# Reading a Nanobody Interface on a DSBA-like Thioredoxin Domain Protein

Target, a DSBA-like thioredoxin domain-containing protein from Chryseobacterium (possibly one domain of it): MSNFNFERNKDFLKAVEIIAIKHNVYLSEILTVAEKIEKKDRMDYDDFHQLHKVIGIPFGFYVPQNEIVEGLVTNEKFLSTIIEISKNDYSFAKLK

Binder, the starting nanobody: QVQLVESGGGLVQPGGSLRLSCVDSRSIISTYQTNWYRQAPGKERELVAALSILGVTLYADSVKGRFTISRDNAKNTVYLQMRDLKPEDTAVYYCNLRSNSPYDPSPWGQGTQVTVSS

Structure prediction before any mutation:
Amino acid sequence: MSNFNFERNKDFLKAVEIIAIKHNVYLSEILTVAEKIEKKDRMDYDDFHQLHKVIGIPFGFYVPQNEIVEGLVTNEKFLSTIIEISKNDYSFAKLK
Amino acid sequence: QVQLVESGGGLVQPGGSLRLSCVDSRSIISTYQTNWYRQAPGKERELVAALSILGVTLYADSVKGRFTISRDNAKNTVYLQMRDLKPEDTAVYYCNLRSNSPYDPSPWGQGTQVTVSS
Repeated sequence: MSNFNFERNKDFLKAVEIIAIKHNVYLSEILTVAEKIEKKDRMDYDDFHQLHKVIGIPFGFYVPQNEIVEGLVTNEKFLSTIIEISKNDYSFAKLK
Repeated sequence: QVQLVESGGGLVQPGGSLRLSCVDSRSIISTYQTNWYRQAPGKERELVAALSILGVTLYADSVKGRFTISRDNAKNTVYLQMRDLKPEDTAVYYCNLRSNSPYDPSPWGQGTQVTVSS
């Protein structure tokens, strides 16, 4: 818990860069949500909606929605999930 | 009114090589995600290669192993080294700088034509 600092975690930041490039979204859009999760040590449903439905990052394919609703997505789970998403090879998004 | 300037395009035979360059006199390229896109006639502009601020490189599947994106911070220049060129690589190639924020403009250049023909 005390050793989580997403802004200083290079593995996390590189994963977010990959996701931002593939999904054609700005890094700041993802980092804004990540900061909210980090401060709470929990992804709430608004954070999930922002990432999955608004930004379009397929977070819900990696974590069951009931775990999100129940507050089980801690910083550790979020970090590992973001890294996992970045490793999966999806097509680049079309230019918007 | 500074613009991105792409250069290095031309006519090459299949299997040939070209190195594209991109310069922006107003931007510090190392502070941006740098991208190369291409657009063939009648097709949508597609991302070919990206180099993140932290140095992560990504490539479209169609060019993996043949194209290499890089930058030279001392010359403030982004490169796209293209090898083993194929007719399907024929397109106008555009350099694009992308900041971390939607509030910072992402300028486009006019592009440089690459034509691969026997």

Residues are numbered sequentially along each chain, not by an antibody scheme. Every structure and every binding outcome here comes from a prediction model, not from a laboratory test.

## The site

The nanobody meets the target on three fronts. CDR2 lies against a helical patch, where its L54 touches the target's L13, K14 and E17, its V56 touches K14 and I18, and its L58 reaches I18, I21, K22 and F92. The binder's S52 hydrogen-bonds to E17, while A50 and, from CDR1, Q33 rest on I21.

CDR3 faces a loop and the start of the next helix. There the binder's R98 meets N24 and Y26, P102 meets Y26, and N100 sits on L27 and hydrogen-bonds to S28 through its backbone. Finally, the binder's framework residues Y37, R45 and W108 cover the target's L95, L47 covers F92, and E44 and K64 form salt bridges with K94 and D89.

Each trial below changes the working design, meaning the best one so far. Try answering each problem before reading its solution.

## CDR2 against the helices

Trial 1. Problem: In CDR2, the replacement L58Y is made. Does predicted binding to the target go down?

Solution: Yes, it is predicted to go down, by a large margin, so L58 stays. In the working design, L58 nestles among the target's I18, I21, K22 and F92. With Y58 the model no longer places the binder with confidence. A likely reason is that tyrosine is bulkier and carries a polar hydroxyl, which suits a mostly greasy spot poorly.

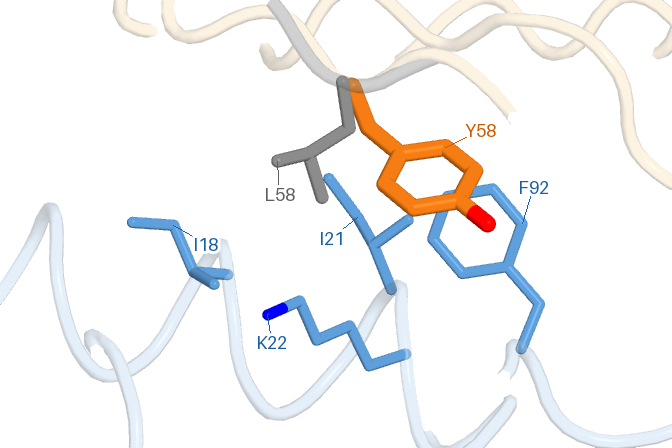
Close-up of L58Y laid onto the earlier design's pose, with the old side chain in gray, the new one in orange and the target's I18, I21, K22 and F92 in blue. Dashes in these pictures mark polar contacts in a single prediction; the discussion ignores those that don't recur across predictions.

Trial 2. Problem: Evaluate the effect of S52T, also in CDR2, on the predicted affinity of the binder for the target.

Solution: Predicted affinity increases, and T52 enters the working design. S52 hydrogen-bonds to the target's E17 and rests against it, and T52 does the same. Both side chains carry a hydroxyl, which probably explains why the contact survives. The one listed gain lies elsewhere: the binder's R98 side chain now hydrogen-bonds to the backbone of V25. Whether that accounts for the improvement is unclear.

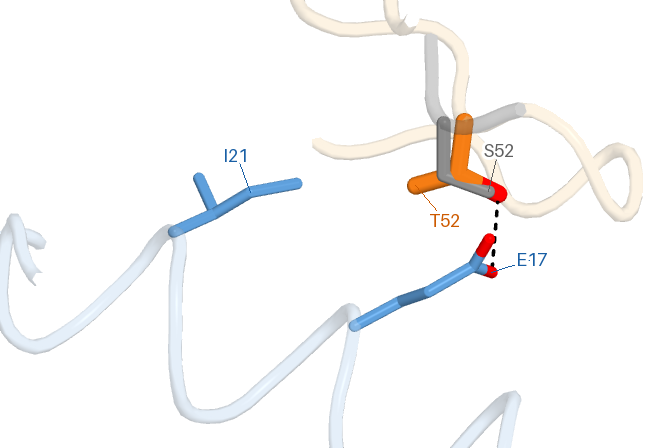
Close-up of S52T with the target's E17 and I21.

## CDR2 and CDR3 together, with a CDR1 position

Trial 3. Problem: What would you expect if I53P and V56Y in CDR2 and N100S in CDR3 were applied together?

Solution: Expect much weaker binding, according to the prediction; none of the three is kept. Before the change, I53 hydrogen-bonds to E17 through its backbone, V56 touches K14 and I18, and N100 sits on L27 with backbone hydrogen bonds to S28. Afterwards the model finds no placement it trusts. Proline has no backbone N–H to offer, and tyrosine is far larger than valine, so either could plausibly hurt, but the trial cannot separate them.

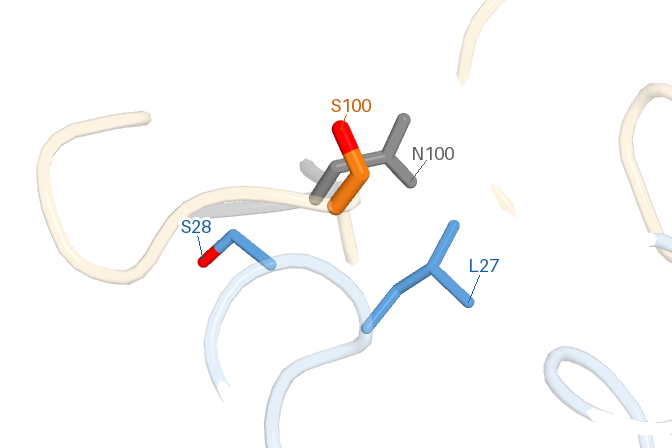
Close-up of N100S with the target's L27 and S28.

Trial 4. Problem: L54K in CDR2 is combined with R98T and N100D in CDR3. Does predicted binding go down?

Solution: Yes, it is expected to fall sharply, and the working design stands. L54 had covered L13, K14 and E17, R98 had reached the backbone of V25, and N100 had met L27 and S28. The new complex has no reliable pose. One suspect is L54K, which puts a positive charge beside the target's K14 and gives up a greasy contact with L13, though the blame may be shared.

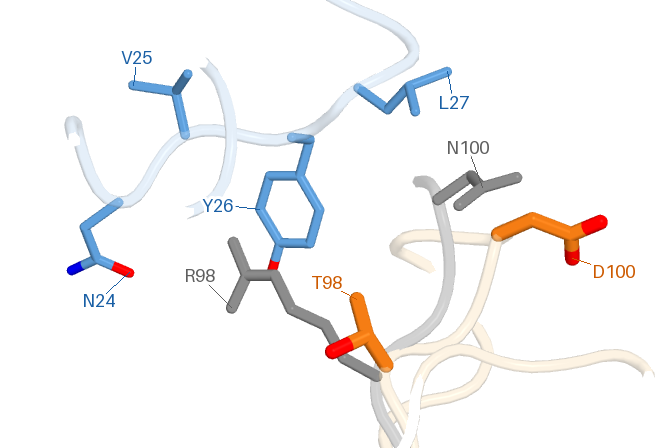
Close-up of R98T and N100D laid onto the earlier design's pose, with the target's N24, V25, Y26 and L27.

Trial 5. Problem: Evaluate the effect of T34N in CDR1, T57A in CDR2 and N100Q in CDR3 on predicted affinity.

Solution: There is no discernible effect on predicted affinity, so the working design keeps T34, T57 and N100. Positions 34 and 57 have no steady contact with the target before or after. Q100 holds the same contacts as N100, sitting on L27 and hydrogen-bonding to S28 through its backbone. Asparagine and glutamine are both uncharged amides, which fits the level result.

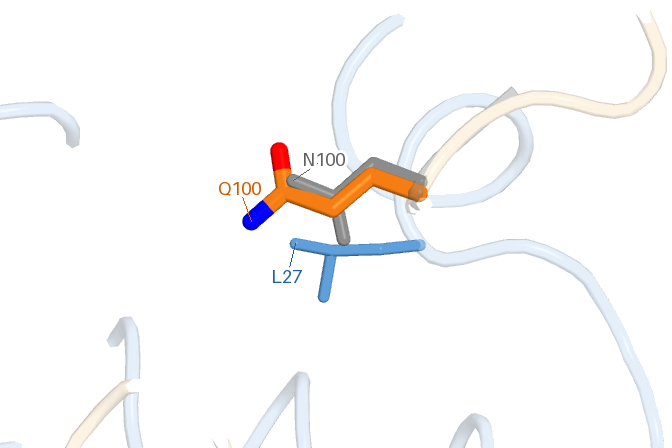
Close-up of N100Q with the target's L27.

Trial 6. Problem: What would you expect if I53H and L54N in CDR2 were joined by R98Y in CDR3?

Solution: Expect much weaker binding, as modelled, and no change to the working design. I53 and L54 both hydrogen-bond to E17 through their backbones, L54 also covers L13 and K14, and R98 reaches the backbone of V25. With all three replaced, confidence in the pose is lost. L54N swaps a greasy side chain for a smaller polar one, a plausible contributor, but nothing here isolates it.

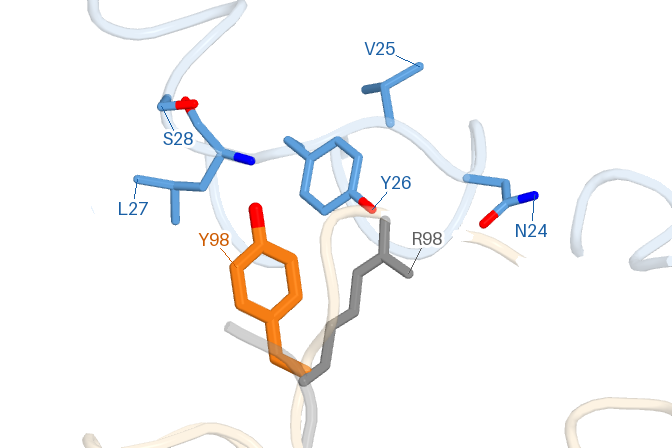
Close-up of R98Y laid onto the earlier design's pose, with the target's N24, V25, Y26, L27 and S28.

Trial 7. Problem: T52V and Y59L in CDR2 are combined with R98K in CDR3. Does predicted binding go down?

Solution: Yes, the model predicts a large drop, and the working design is unchanged. T52 had hydrogen-bonded to E17, Y59 had only grazed F92, and R98 had bonded to the backbone of V25. Now the binder has no dependable position. Valine lacks the hydroxyl that threonine offers E17, so T52V may be costly, although the three replacements came as a set.

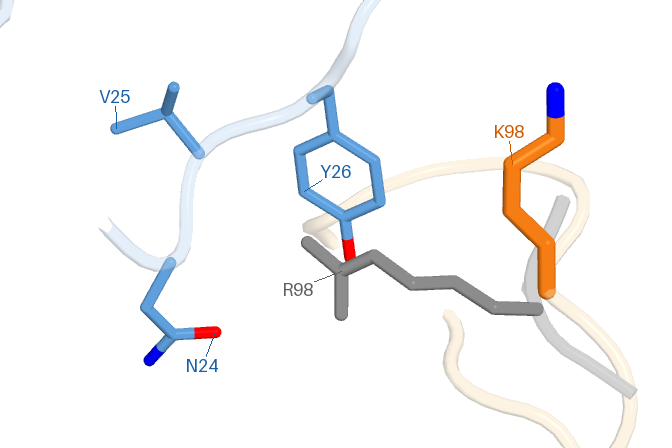
Close-up of R98K laid onto the earlier design's pose, with the target's N24, V25 and Y26.

Trial 8. Problem: Evaluate the effect of A50M, V56L and Y59H, all in CDR2, on predicted affinity.

Solution: Predicted affinity decreases greatly, and all three are dropped. A50 had rested on I21, V56 on K14 and I18, and Y59 had made only marginal contact with F92. The model cannot settle the new version on the target. A50M and V56L both add bulk facing the helices, so crowding is a reasonable guess, with no way to say which one matters.

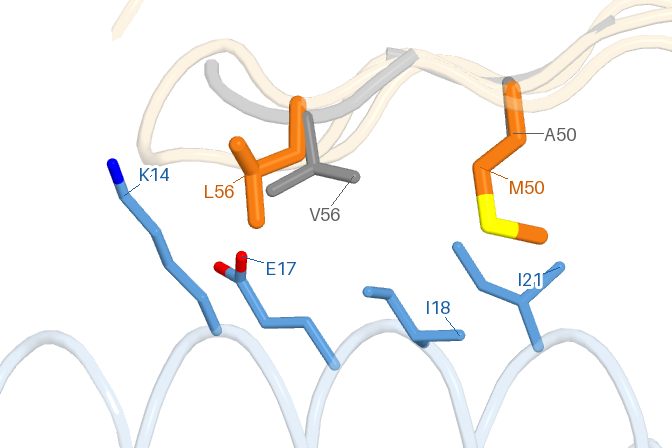
Close-up of A50M and V56L laid onto the earlier design's pose, with the target's K14, E17, I18 and I21.

Trial 9. Problem: What would you expect if T34N in CDR1 were combined with R98K and N100Q in CDR3?

Solution: Expect stronger binding, by the prediction; N34, K98 and Q100 all join the working design. R98 had only its bond to the V25 backbone. K98 keeps that bond, adds one to N24 and rests on Y26. Q100 still sits on L27 and bonds to S28, and its backbone now also pairs with that of L27. N34 has no steady contact. Lysine's long, charged side chain seems suited to this polar loop, but credit belongs to the set.

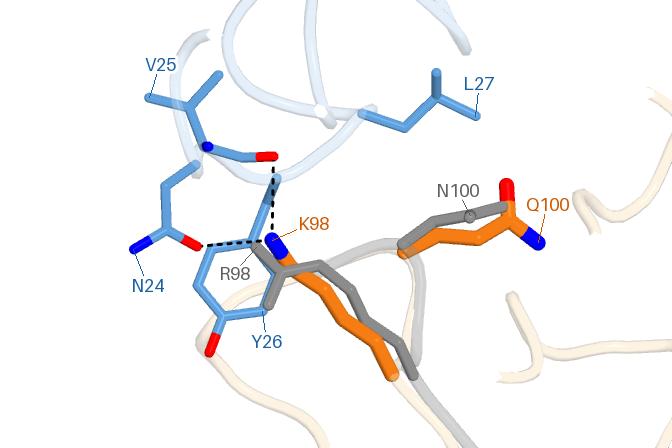
Close-up of R98K and N100Q with the target's N24, V25, Y26 and L27.

## Positions 56 and 98

Trial 10. Problem: V56F is made alone in CDR2. Does predicted binding go down?

Solution: Yes, it is predicted to go down, and steeply; V56 remains. V56 touches K14 and I18, whereas with F56 the model gives no trustworthy pose. Phenylalanine is greasy like valine but much larger, so size is the likelier problem.

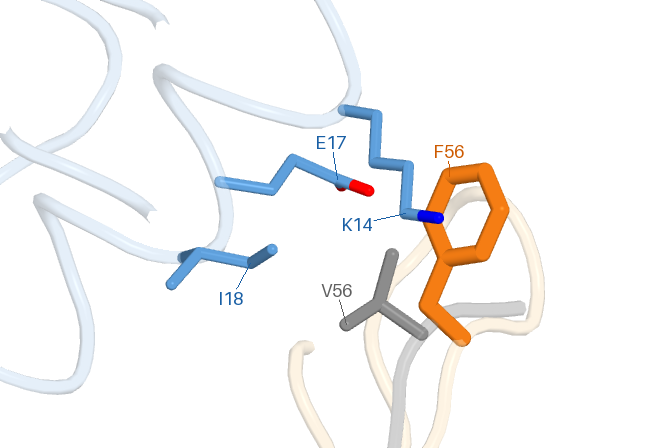
Close-up of V56F with the target's K14, E17 and I18.

Trial 11. Problem: Evaluate the effect of K98L, a single replacement in CDR3, on predicted affinity.

Solution: Predicted affinity decreases by a large margin, and K98 is kept. K98 hydrogen-bonds to N24 and to the backbone of V25, and rests on Y26. For L98 the model offers no firm pose. Leucine's side chain has no charge and cannot hydrogen-bond, which probably explains the loss.

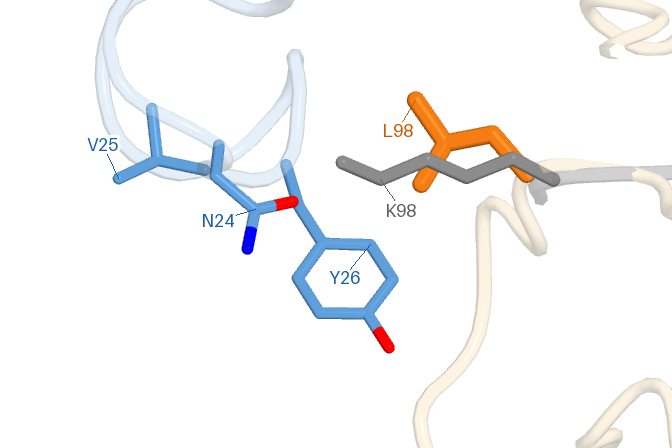
Close-up of K98L laid onto the earlier design's pose, with the target's N24, V25 and Y26.

Trial 12. Problem: What would you expect if L54M and V56I in CDR2 were applied with K98Y in CDR3?

Solution: Expect far weaker binding, in the model's view, so none is adopted. The old residues covered L13, K14, E17 and I18 on the helical side and held N24, V25 and Y26 on the loop side. The new trio yields no convincing pose. K98Y removes a positive charge, a possible cause, but L54M and V56I also alter the helical side.

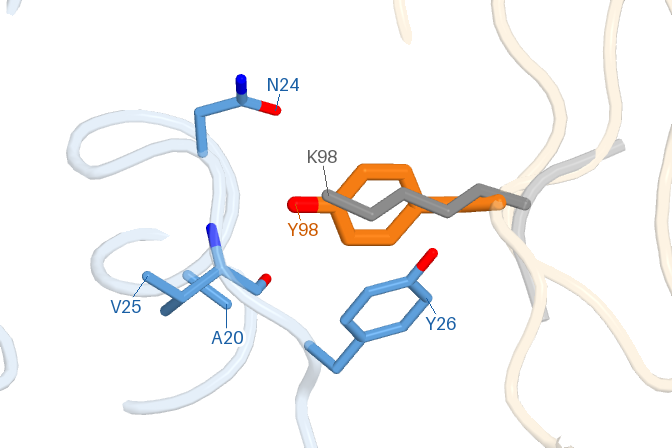
Close-up of K98Y laid onto the earlier design's pose, with the target's A20, N24, V25 and Y26.

Trial 13. Problem: V56W is made alone in CDR2. Does predicted binding go down?

Solution: Yes, a steep fall is predicted, and V56 stays. Its contacts with K14 and I18 give way to a pose the model does not trust. Tryptophan is the largest side chain of all, so lack of room is again the simplest inference.

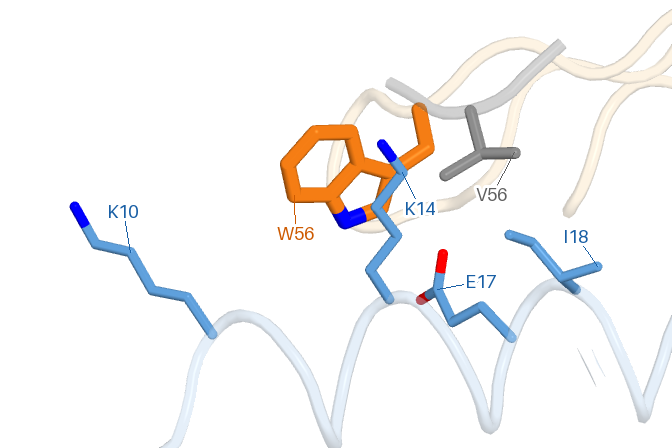
Close-up of V56W with the target's K10, K14, E17 and I18.

## Positions 52, 98 and 100

Trial 14. Problem: Evaluate the effect of T52S in CDR2 on predicted affinity.

Solution: Predicted affinity increases, and S52 enters the working design. Serine, like threonine, hydrogen-bonds to E17 and rests on it. The listed contacts are identical, so they do not explain the gain. They also do not explain why the preference runs opposite to trial 2, though the binder now differs at positions 34, 98 and 100.

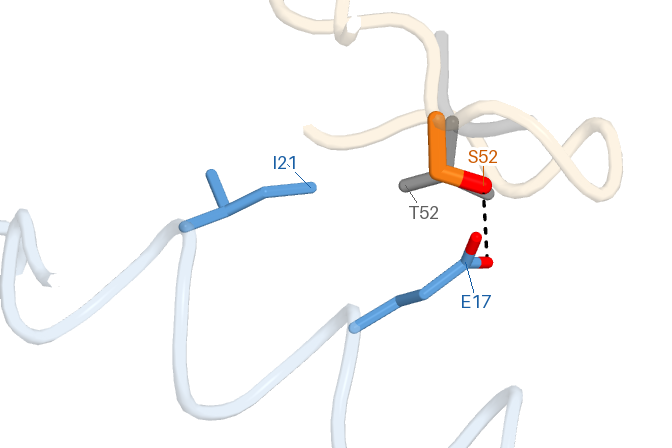
Close-up of T52S with the target's E17 and I21.

Trial 15. Problem: What would you expect if K98R were applied in CDR3?

Solution: Expect weaker binding, as computed; K98 stays. R98 still rests on Y26 and hydrogen-bonds to N24, including its backbone, but the bond to the V25 backbone is gone. Both side chains are positively charged, so charge alone does not decide the matter. Arginine's larger head group may fit this loop less well.

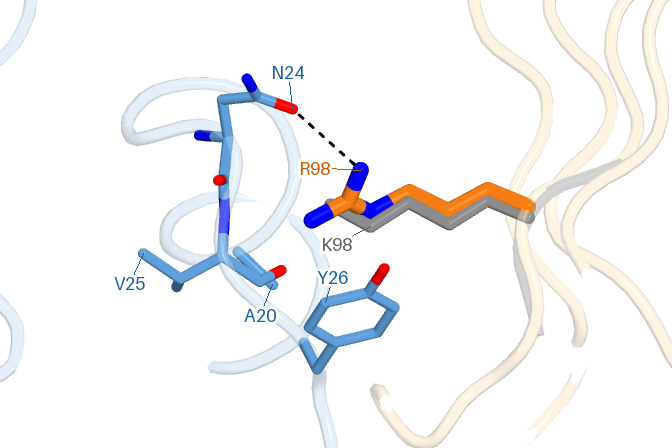
Close-up of K98R with the target's A20, N24, V25 and Y26.

Trial 16. Problem: Q100E is made alone in CDR3. Does predicted binding go down?

Solution: Yes, it is predicted to go down, and Q100 is retained. E100 keeps every listed contact, sitting on L27 and bonding to L27 and S28 through its backbone. The contacts therefore do not show the cause; the added negative charge, poorly matched to greasy L27, is a possible one.

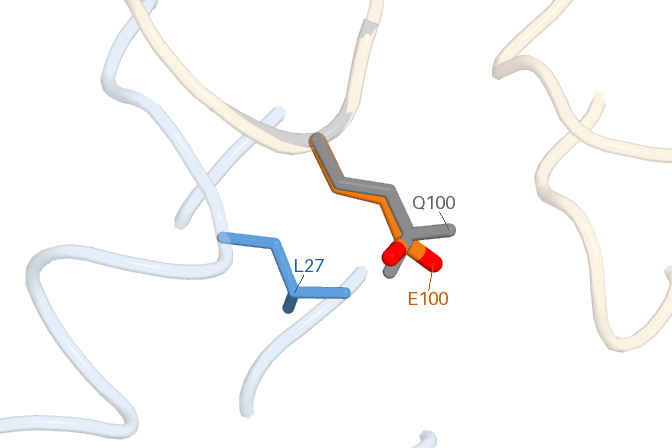
Close-up of Q100E with the target's L27.

The best design overall is the one left standing after trial 14. It differs from the start by T34N, R98K and N100Q, with serine back at position 52, and its predicted binding is far better than the starting design's.

Best design: QVQLVESGGGLVQPGGSLRLSCVDSRSIISTYQNNWYRQAPGKERELVAALSILGVTLYADSVKGRFTISRDNAKNTVYLQMRDLKPEDTAVYYCNLKSQSPYDPSPWGQGTQVTVSS

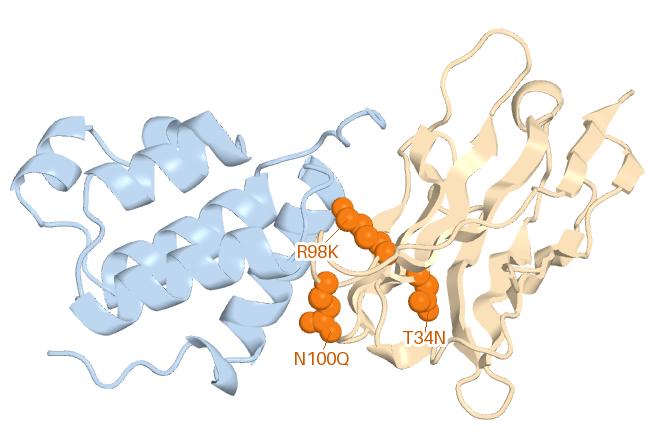
The whole final complex, with the target in pale blue, the binder in pale orange and the side chains that differ from the start as orange spheres.

## What this target wants from a binder

On the helical side, the predictions favor compact, greasy side chains. Leucine at 58 suits the pocket formed by I18, I21, K22 and F92, and tyrosine does not. Valine at 56 is best left alone: phenylalanine and tryptophan each fail by themselves, while tyrosine, leucine and isoleucine fail only in combinations. Leucine at 54 is probably worth keeping too, though its lysine, asparagine and methionine versions were never tried alone. The same doubt covers changes at 50, 53 and 59.

Beside E17, position 52 wants a small side chain with a hydroxyl. Serine and threonine both work, and which is better seems to depend on the rest of the binder. Valine is suspect, but was tested only in company.

At the N24, V25 and Y26 loop, position 98 wants a long, positively charged side chain, with lysine favored over arginine in the later design. Leucine is to be avoided, and threonine and tyrosine appear only in failed sets. At position 100, over L27 and S28, a neutral amide is favored: glutamine is predicted to beat glutamate, and it was level with asparagine when first tried, alongside two other changes. Position 34 makes no steady contact, so its share in the gain is unknown.

The framework residues over F92 and L95 were never varied, so their contacts are a feature to preserve rather than a tested rule. The starting salt bridges to K94 and D89 are not among the final design's listed contacts, so the predictions give little reason to rely on them.